# Editing a nanobody against UPF0250 protein MARPU_16705

Our target was MARPU_16705, a UPF0250 protein from Pseudomonadota, possibly represented here by just one domain. Its binding site combined an N-terminal loop, neighbouring strands and one face of a helix.

The target sequence: MSDSEETLLEFPCRFPIKAMGRASDDFQTLVVDIVERHAPGVEATAISTRPSNGGKWLAVTVTIEAHSKAQLDAIYAELTAHERVVWAL

The starting nanobody: EVQLVESGGGLVQTGGSLRLSCTASGSTSNVKQIGWYRQVPGTQYELVAGISRSGITLYEDSVKGRFTISRDNAKNTLYLQMNSLKPEDTGMYYCAGFFKSYNAWSWGQGTQVTVSS

Modelled complex:
Amino acid sequence: MSDSEETLLEFPCRFPIKAMGRASDDFQTLVVDIVERHAPGVEATAISTRPSNGGKWLAVTVTIEAHSKAQLDAIYAELTAHERVVWAL
Amino acid sequence: EVQLVESGGGLVQTGGSLRLSCTASGSTSNVKQIGWYRQVPGTQYELVAGISRSGITLYEDSVKGRFTISRDNAKNTLYLQMNSLKPEDTGMYYCAGFFKSYNAWSWGQGTQVTVSS
Repeated sequence: MSDSEETLLEFPCRFPIKAMGRASDDFQTLVVDIVERHAPGVEATAISTRPSNGGKWLAVTVTIEAHSKAQLDAIYAELTAHERVVWAL
Repeated sequence: EVQLVESGGGLVQTGGSLRLSCTASGSTSNVKQIGWYRQVPGTQYELVAGISRSGITLYEDSVKGRFTISRDNAKNTLYLQMNSLKPEDTGMYYCAGFFKSYNAWSWGQGTQVTVSS
């Protein structure tokens, strides 16, 4: 495939976006709000949150149907720019 | 642009070990978080292990205790030590991360891991 440098993902695809931050009552909402600005219509069943390292951190996963690399880039740019997001993968 | 090159995949028997390496080239001074993903044919992409700039790690539950992620920032190299491999670990393994200096997500071409019974 001559387009190998573009992406290994073929769009549309299901992509699980993960973000971690210090545990707080609103961290899930913060992450979902960022994701929804670029991928509207995130359903509750596409969101999971789990504590990490004894509850100090929360890891939020938001699974979206990603339509382009540009969409993913925009989401991750906003996530990684936010001071409360320690980790986004 | 960042170029990521994976290596270390191969064919191994159940119970065996492999060590994956991922070397980043280009301007990588702003690498924040990087991780290993895998795709089993016919399935969704999944994060296997990730590591933050400060060394905070996250592992998928199915690999916890068997895989170890590490990073050498001076060499711009990410490692995944995979022990006690199982047939369900078979898949294409990619390193990936968001590179702030390019404001873009980047991933490599992948390295195949095949675990036989």

Every structure and binding outcome here was a computed prediction, with nothing measured at the bench. Numbering ran sequentially along each chain, without an antibody scheme.

At the start, the binder's framework residues Y37, Y45 and W107 lay against the target's loop and first strand, around L9 and F15. Binder residues Q33, L47, S52 and L58 surrounded target W87, while F98 and W105 of CDR3 covered the target helix around Y76. Binder D61 formed a salt bridge with target R50.

A script chose the edits, all in the binder. Each candidate was built from, and compared with, the best design so far, which I'll call the reference.

## I34→E and G50→L

The I34→E, G50→L candidate was one to drop, predicted to bind worse. I34 in CDR1 had grazed target L89, and G50 in CDR2 had grazed target W87 and L89. Afterwards, the complex could not be modelled reliably. A charge beside hydrophobic L89 may have been costly, but so may the added bulk.

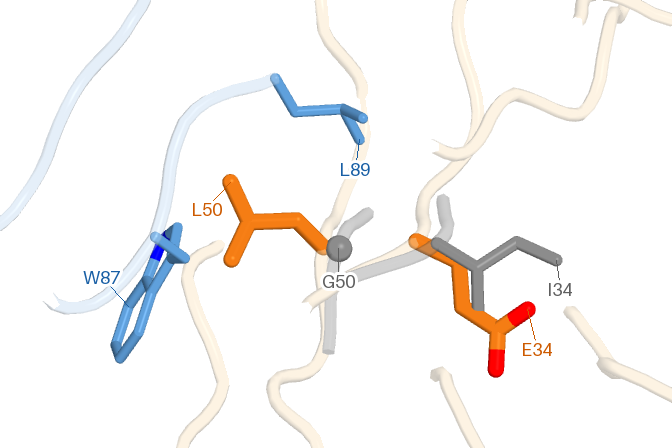
I34→E and G50→L near target W87 and L89, with old side chains gray, new ones orange and target residues blue. These views use one predicted model apiece and draw its polar contacts as dashes; the discussion ignores those that don't recur across predictions.

## A96→T and F98→L

Candidate A96→T, F98→L was predicted to lower affinity. In CDR3, A96 had brushed target L89, while F98 had rested on the target helix at D73, Y76, A77 and T80. No dependable binding arrangement emerged. Leucine may have covered the helix less well than a flat ring, though neither edit was isolated.

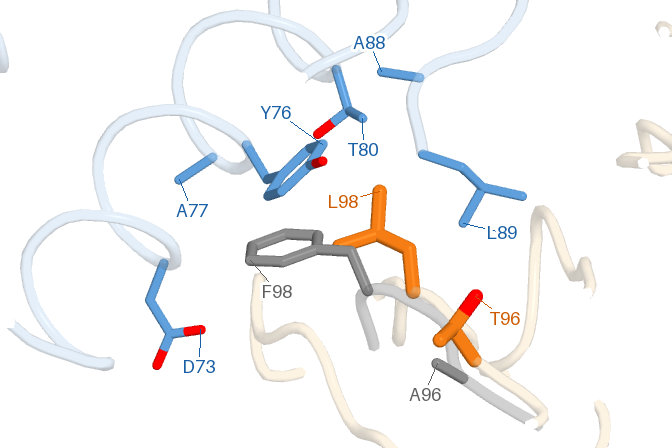
A96→T and F98→L with target Y76, A77, T80 and L89.

## N103→I and A104→L

The N103→I, A104→L candidate was a weaker predicted binder than the reference. These CDR3 residues had skimmed the target helix, N103 at D73 and A77, and A104 at K69 and D73. The candidate's placement was uncertain, leaving no contacts to explain the loss.

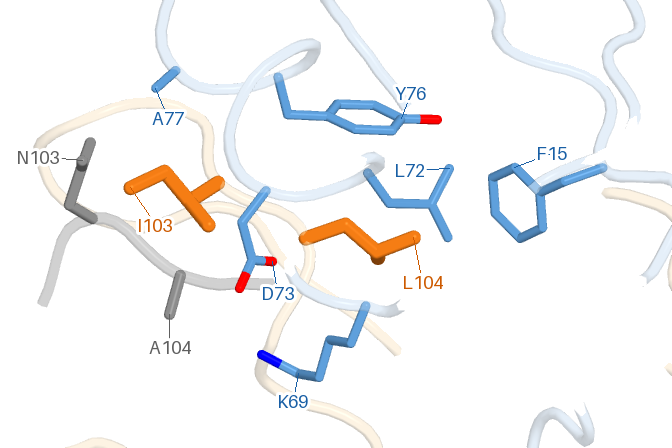
N103→I and A104→L, laid onto the reference's pose, near target K69, D73 and A77.

## A104→R

A104→R brought no predicted gain and no loss, so the reference stood. Arginine could in principle have paired with target D73, but like alanine it only brushed that residue and K69.

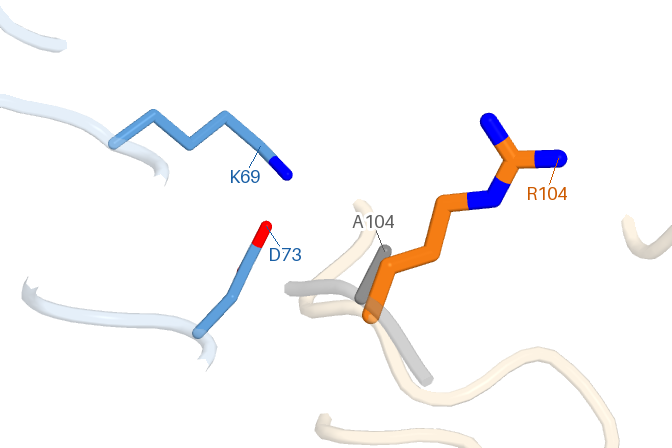
A104→R beside target K69 and D73.

## G50→A and A96→T

Candidate G50→A, A96→T came out as affinity-lowering in the prediction. Both original residues had lightly touched target L89, and G50 also W87. The additions were small, yet the binder could no longer be placed reliably. Either edit could have been responsible.

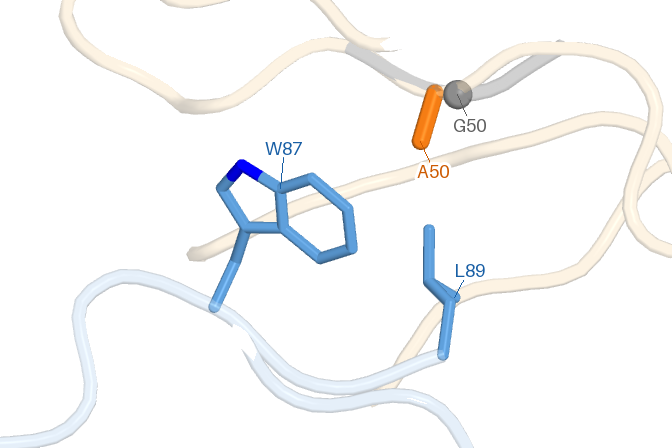
G50→A near target W87 and L89.

## G50→F and F98→H

With G50→F and F98→H, the binder was expected to be weaker than the reference. One edit added a ring near target W87 and L89, and the other put a smaller, more polar ring where F98 had covered the target helix. No trustworthy complex remained to tell their effects apart.

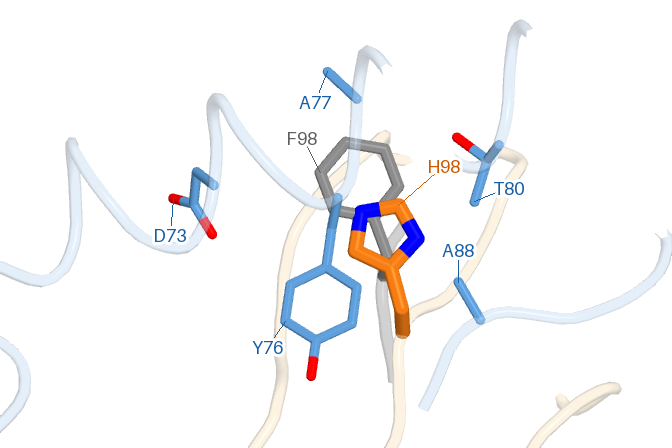
F98→H with target D73, Y76, A77 and T80.

## A104→M

A104→M neither helped nor hurt predicted binding, and was not kept. Methionine, too, only skimmed target K69 and D73. Elsewhere, binder Q33 reached target A88, while binder Y59 and K64 disengaged from target R50. With both arginine and methionine tolerated, position 104 looked like a permissive edge.

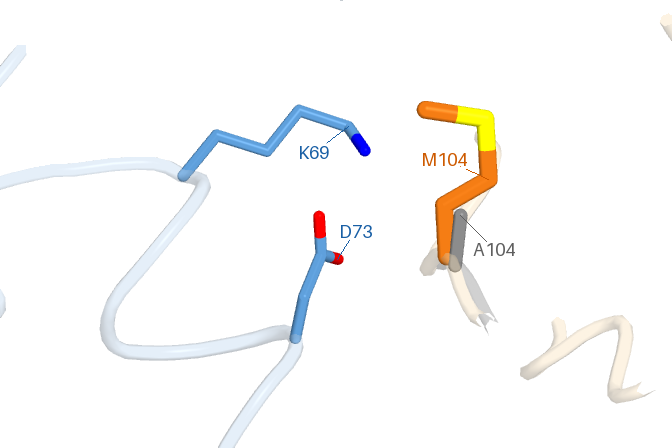
A104→M beside target K69 and D73.

## K32→N and I56→T

Candidate K32→N, I56→T was predicted to enhance affinity and became the reference. Position 32 in CDR1 made no lasting target contact before or after. In CDR2, I56 had leaned on target W57, whereas the smaller, polar threonine just grazed target W87.

Binder W105 gained contact with target L72, while binder L47 left target W87 and binder Y59 lost its backbone hydrogen bond to target R50. The binder may have settled differently, but neither edit could be credited alone.

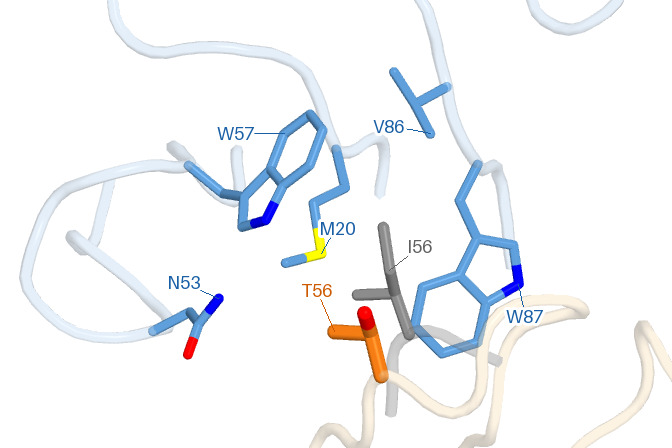
I56→T with target M20, W57 and W87.

## L58→V

The L58→V candidate was a stronger predicted binder than the reference, and replaced it. This CDR2 leucine had touched target K18 and W87, and valine kept only W87. Meanwhile, framework T43 gained a backbone-to-backbone hydrogen bond with target R14. Perhaps the shorter side chain let the framework sit closer to that strand.

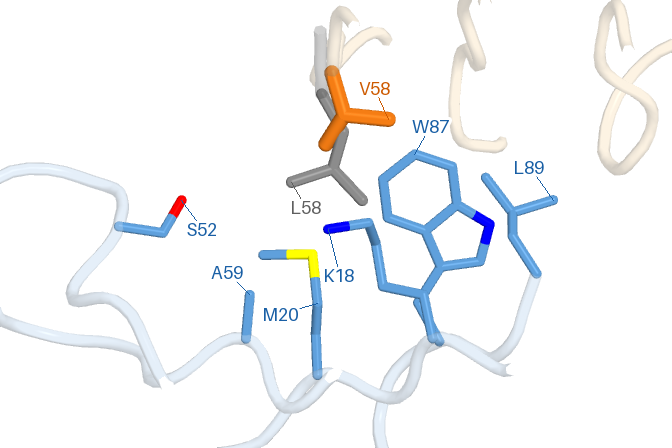
L58→V among target K18, M20 and W87.

## F98→R and A104→G

The F98→R, A104→G candidate was a drop, predicted to bind far worse, and gave no credible complex. Arginine brought charge where F98 had covered target Y76 and its helical neighbours. Glycine, near target K69 and D73, may have loosened CDR3. Either could have contributed.

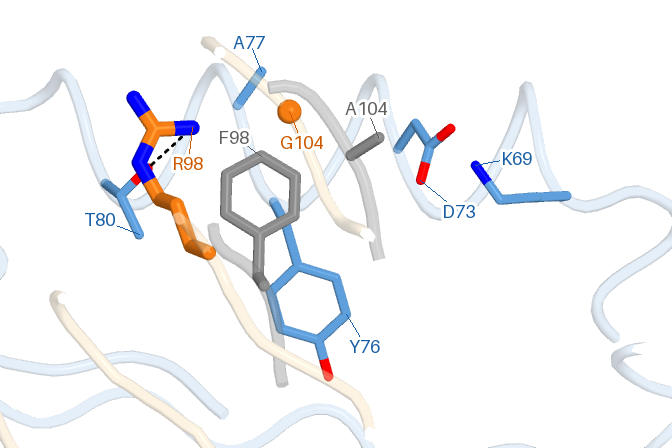
F98→R and A104→G along the target helix from K69 to T80.

## S52→N and W105→F

Candidate S52→N, W105→F was computed to enhance affinity and became the reference. In CDR2, asparagine lay against target W87, as serine had. In CDR3, phenylalanine gave up tryptophan's packing against target D73 and L89, but still met F15, L72 and Y76 and kept the backbone hydrogen bonds to K69 and D73.

Binder T43 gained a hydrogen bond to the backbone of target P12, binder Y45 reached target F15, and binder V58 reached target M20. Binder N103 lost target A77. The smaller ring may have fitted this hydrophobic patch better, though the edits were only tried together.

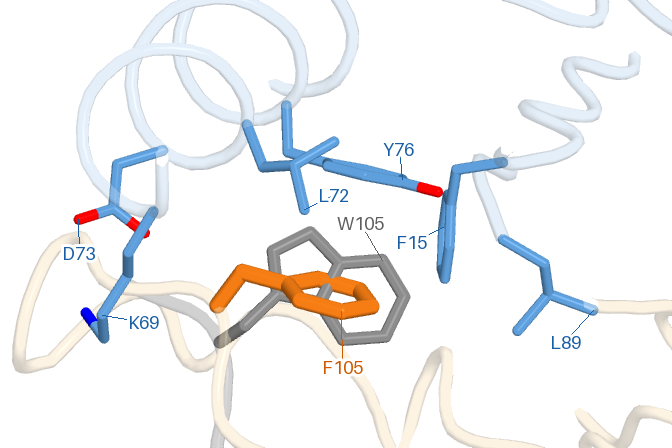
W105→F among target F15, L72, Y76 and L89.

## V58→I

The V58→I candidate was about level with the reference in predicted binding, so valine stayed. Isoleucine kept target W87 and exchanged M20 for K18. Binder W107 gained target L8, while binder T43 lost its contacts with target P12, C13 and R14. Those T43 contacts, then, could be lost without an evident net penalty.

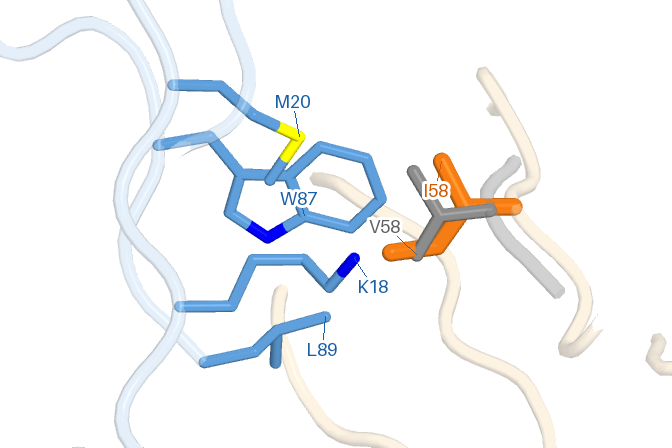
V58→I with target K18, M20 and W87.

## K100→F

K100→F was another to drop, with worse predicted binding. This CDR3 lysine had only grazed target T80, and phenylalanine pressed against it, while binder T43 lost its hydrogen bond to target P12. The closer contact did not pay, for reasons the structure left unclear.

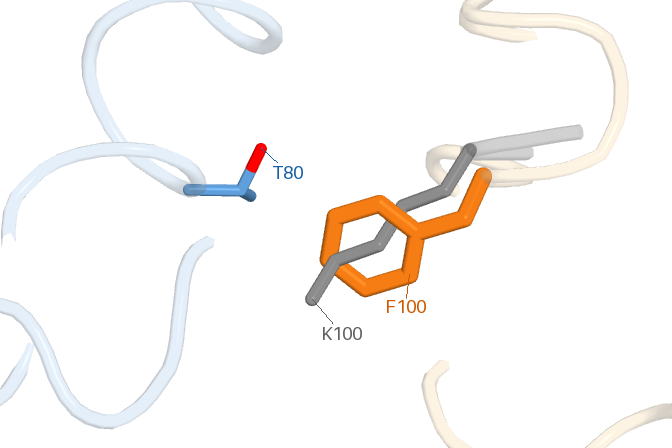
K100→F beside target T80.

## T57→L and K100→R

Candidate T57→L, K100→R was predicted to lower affinity sharply. In CDR2, leucine brushed target W87 just as threonine had. Arginine gained a hydrogen bond to the backbone of target T80, while binder T43 let go of target P12, C13 and R14. Since V58→I had shed those same contacts harmlessly, they hardly explained so large a fall.

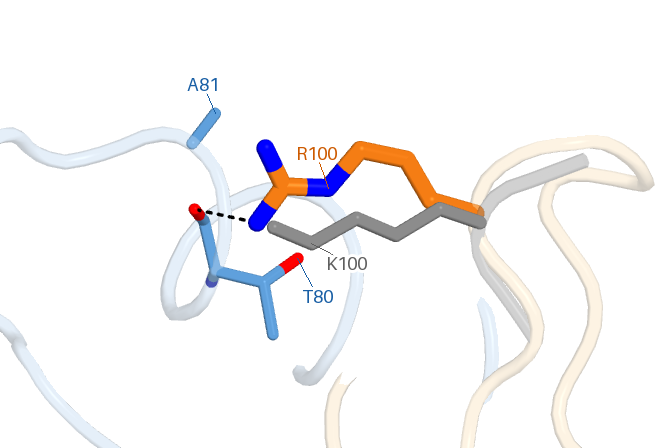
K100→R beside target T80 and A81.

## G50→L and I51→V

The G50→L, I51→V candidate was a far weaker predicted binder than the reference. Both CDR2 residues had lightly touched target W87, and G50 also L89. No reliable complex was found. As I51→V was conservative, I suspected the loss of glycine, without being able to isolate it.

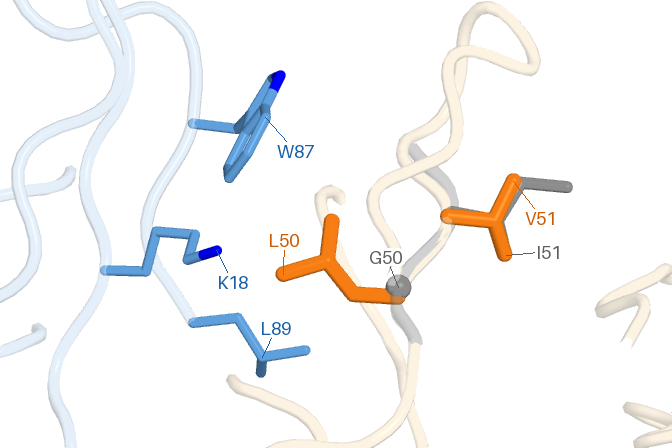
G50→L and I51→V near target K18, W87 and L89.

## S54→R and T57→L

The S54→R, T57→L candidate was discarded, with worse predicted binding. Position 54 in CDR2 had no lasting target contact either way, and position 57 lost its slight touch on target W87. Binder W107 gained a hydrogen bond to target T7, but binder T43 lost its bond to target P12 and binder V58 left target M20. Any effect of these edits was probably indirect.

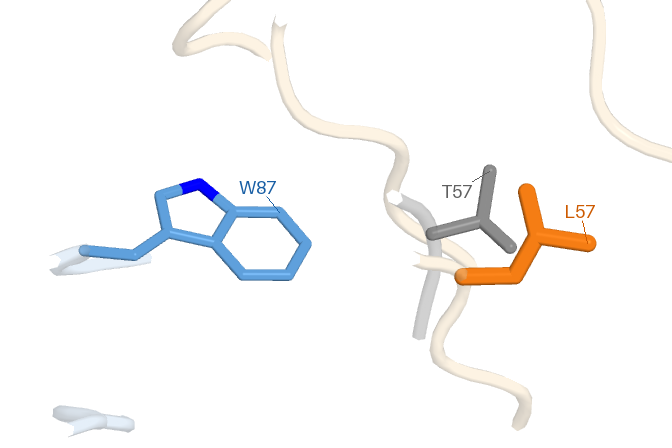
T57→L near target W87.

## G50→Y

Candidate G50→Y was modelled as affinity-lowering. Tyrosine rested against target W87 and L89, which glycine had only grazed, while binder T43 lost target P12, C13 and R14. So a large ring could fit, and this lone edit still did harm. I inferred that glycine let the two surfaces settle together more favorably.

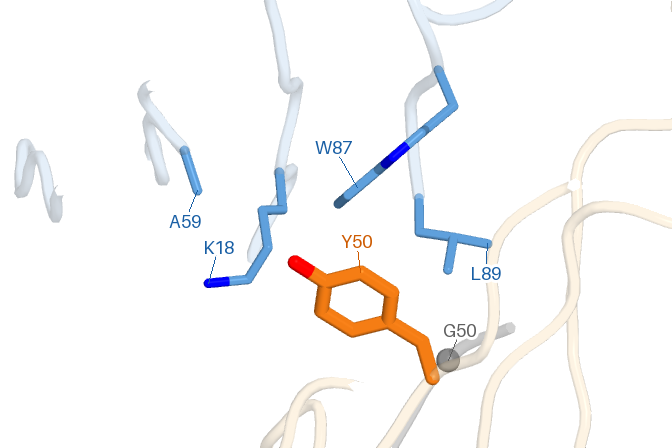
G50→Y with target K18, W87 and L89.

## V31→A and T57→L

The V31→A, T57→L candidate was expected to bind more weakly than the reference. Position 31 in CDR1 made no lasting target contact in either form, and leucine still skimmed target W87. Binder T43 again lost target P12, C13 and R14. T57→L had recurred in losing candidates, but always with a partner, and its contacts offered little explanation.

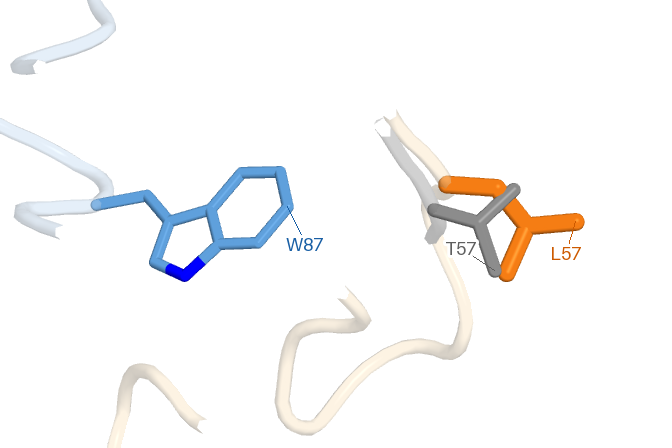
T57→L beside target W87.

## Y59→G and F98→L

The Y59→G, F98→L candidate was a drop, predicted to bind far worse, with no dependable placement. Y59 in CDR2 had brushed target R50, and F98 had covered target Y76, A77 and T80. Removing these rings may have weakened both CDR2's structure and the helix contact.

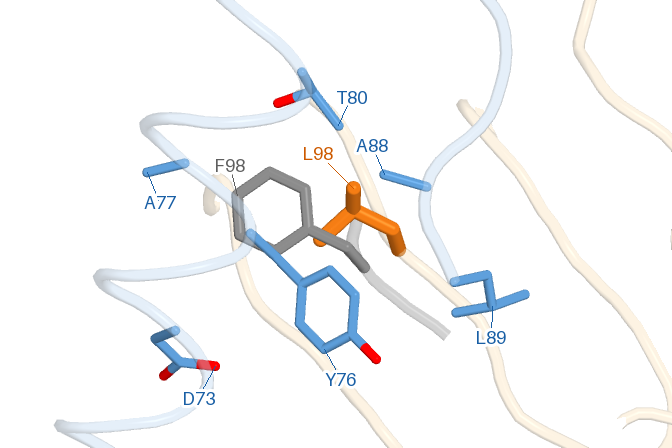
F98→L with target Y76, A77 and T80.

## What the predictions favored

The best design carried K32→N, S52→N, I56→T, L58→V and W105→F. Its predicted binding was far better than the start's, with moderate confidence in the modelled interface.

The final sequence: EVQLVESGGGLVQTGGSLRLSCTASGSTSNVNQIGWYRQVPGTQYELVAGINRSGTTVYEDSVKGRFTISRDNAKNTLYLQMNSLKPEDTGMYYCAGFFKSYNAFSWGQGTQVTVSS

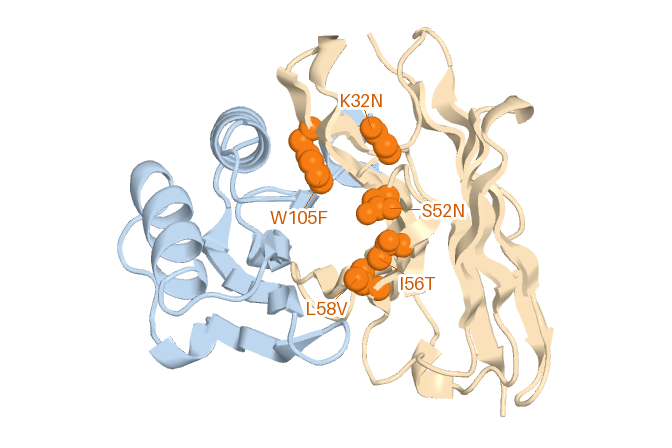
The final complex, target pale blue and binder pale orange, with side chains that differ from the start as orange spheres.

So what did this target want? On its helix around Y76, the predictions favored phenylalanines at binder positions 98 and 105, with the backbone of 105 hydrogen-bonding to target K69 and D73. Every candidate replacing F98 lost ground, although each carried a second edit. Around target W87, they favored compact binder residues: glycine at 50, asparagine at 52, and valine or isoleucine over leucine at 58. The gains with N52 and F105 came only as a pair, as did those with N32 and T56.

The framework carried much of the rest. Its aromatic Y37, Y45 and W107 covered the target's hydrophobic L9, F11 and F15, and its T43 and Y45 paired with the backbone of target R14. Binder L47 met target K18 and L89, and binder D61 paired with target R50. None of these was edited, so their roles rested on the modelled contacts alone.

The predictions argued against replacing binder G50 or K100 and, less directly, against leucine at 57, while longer side chains at 104 bought nothing. Overall, they favored aromatic cover on the target's hydrophobic patches and modest side chains around its W87, over bulk added just to make another contact.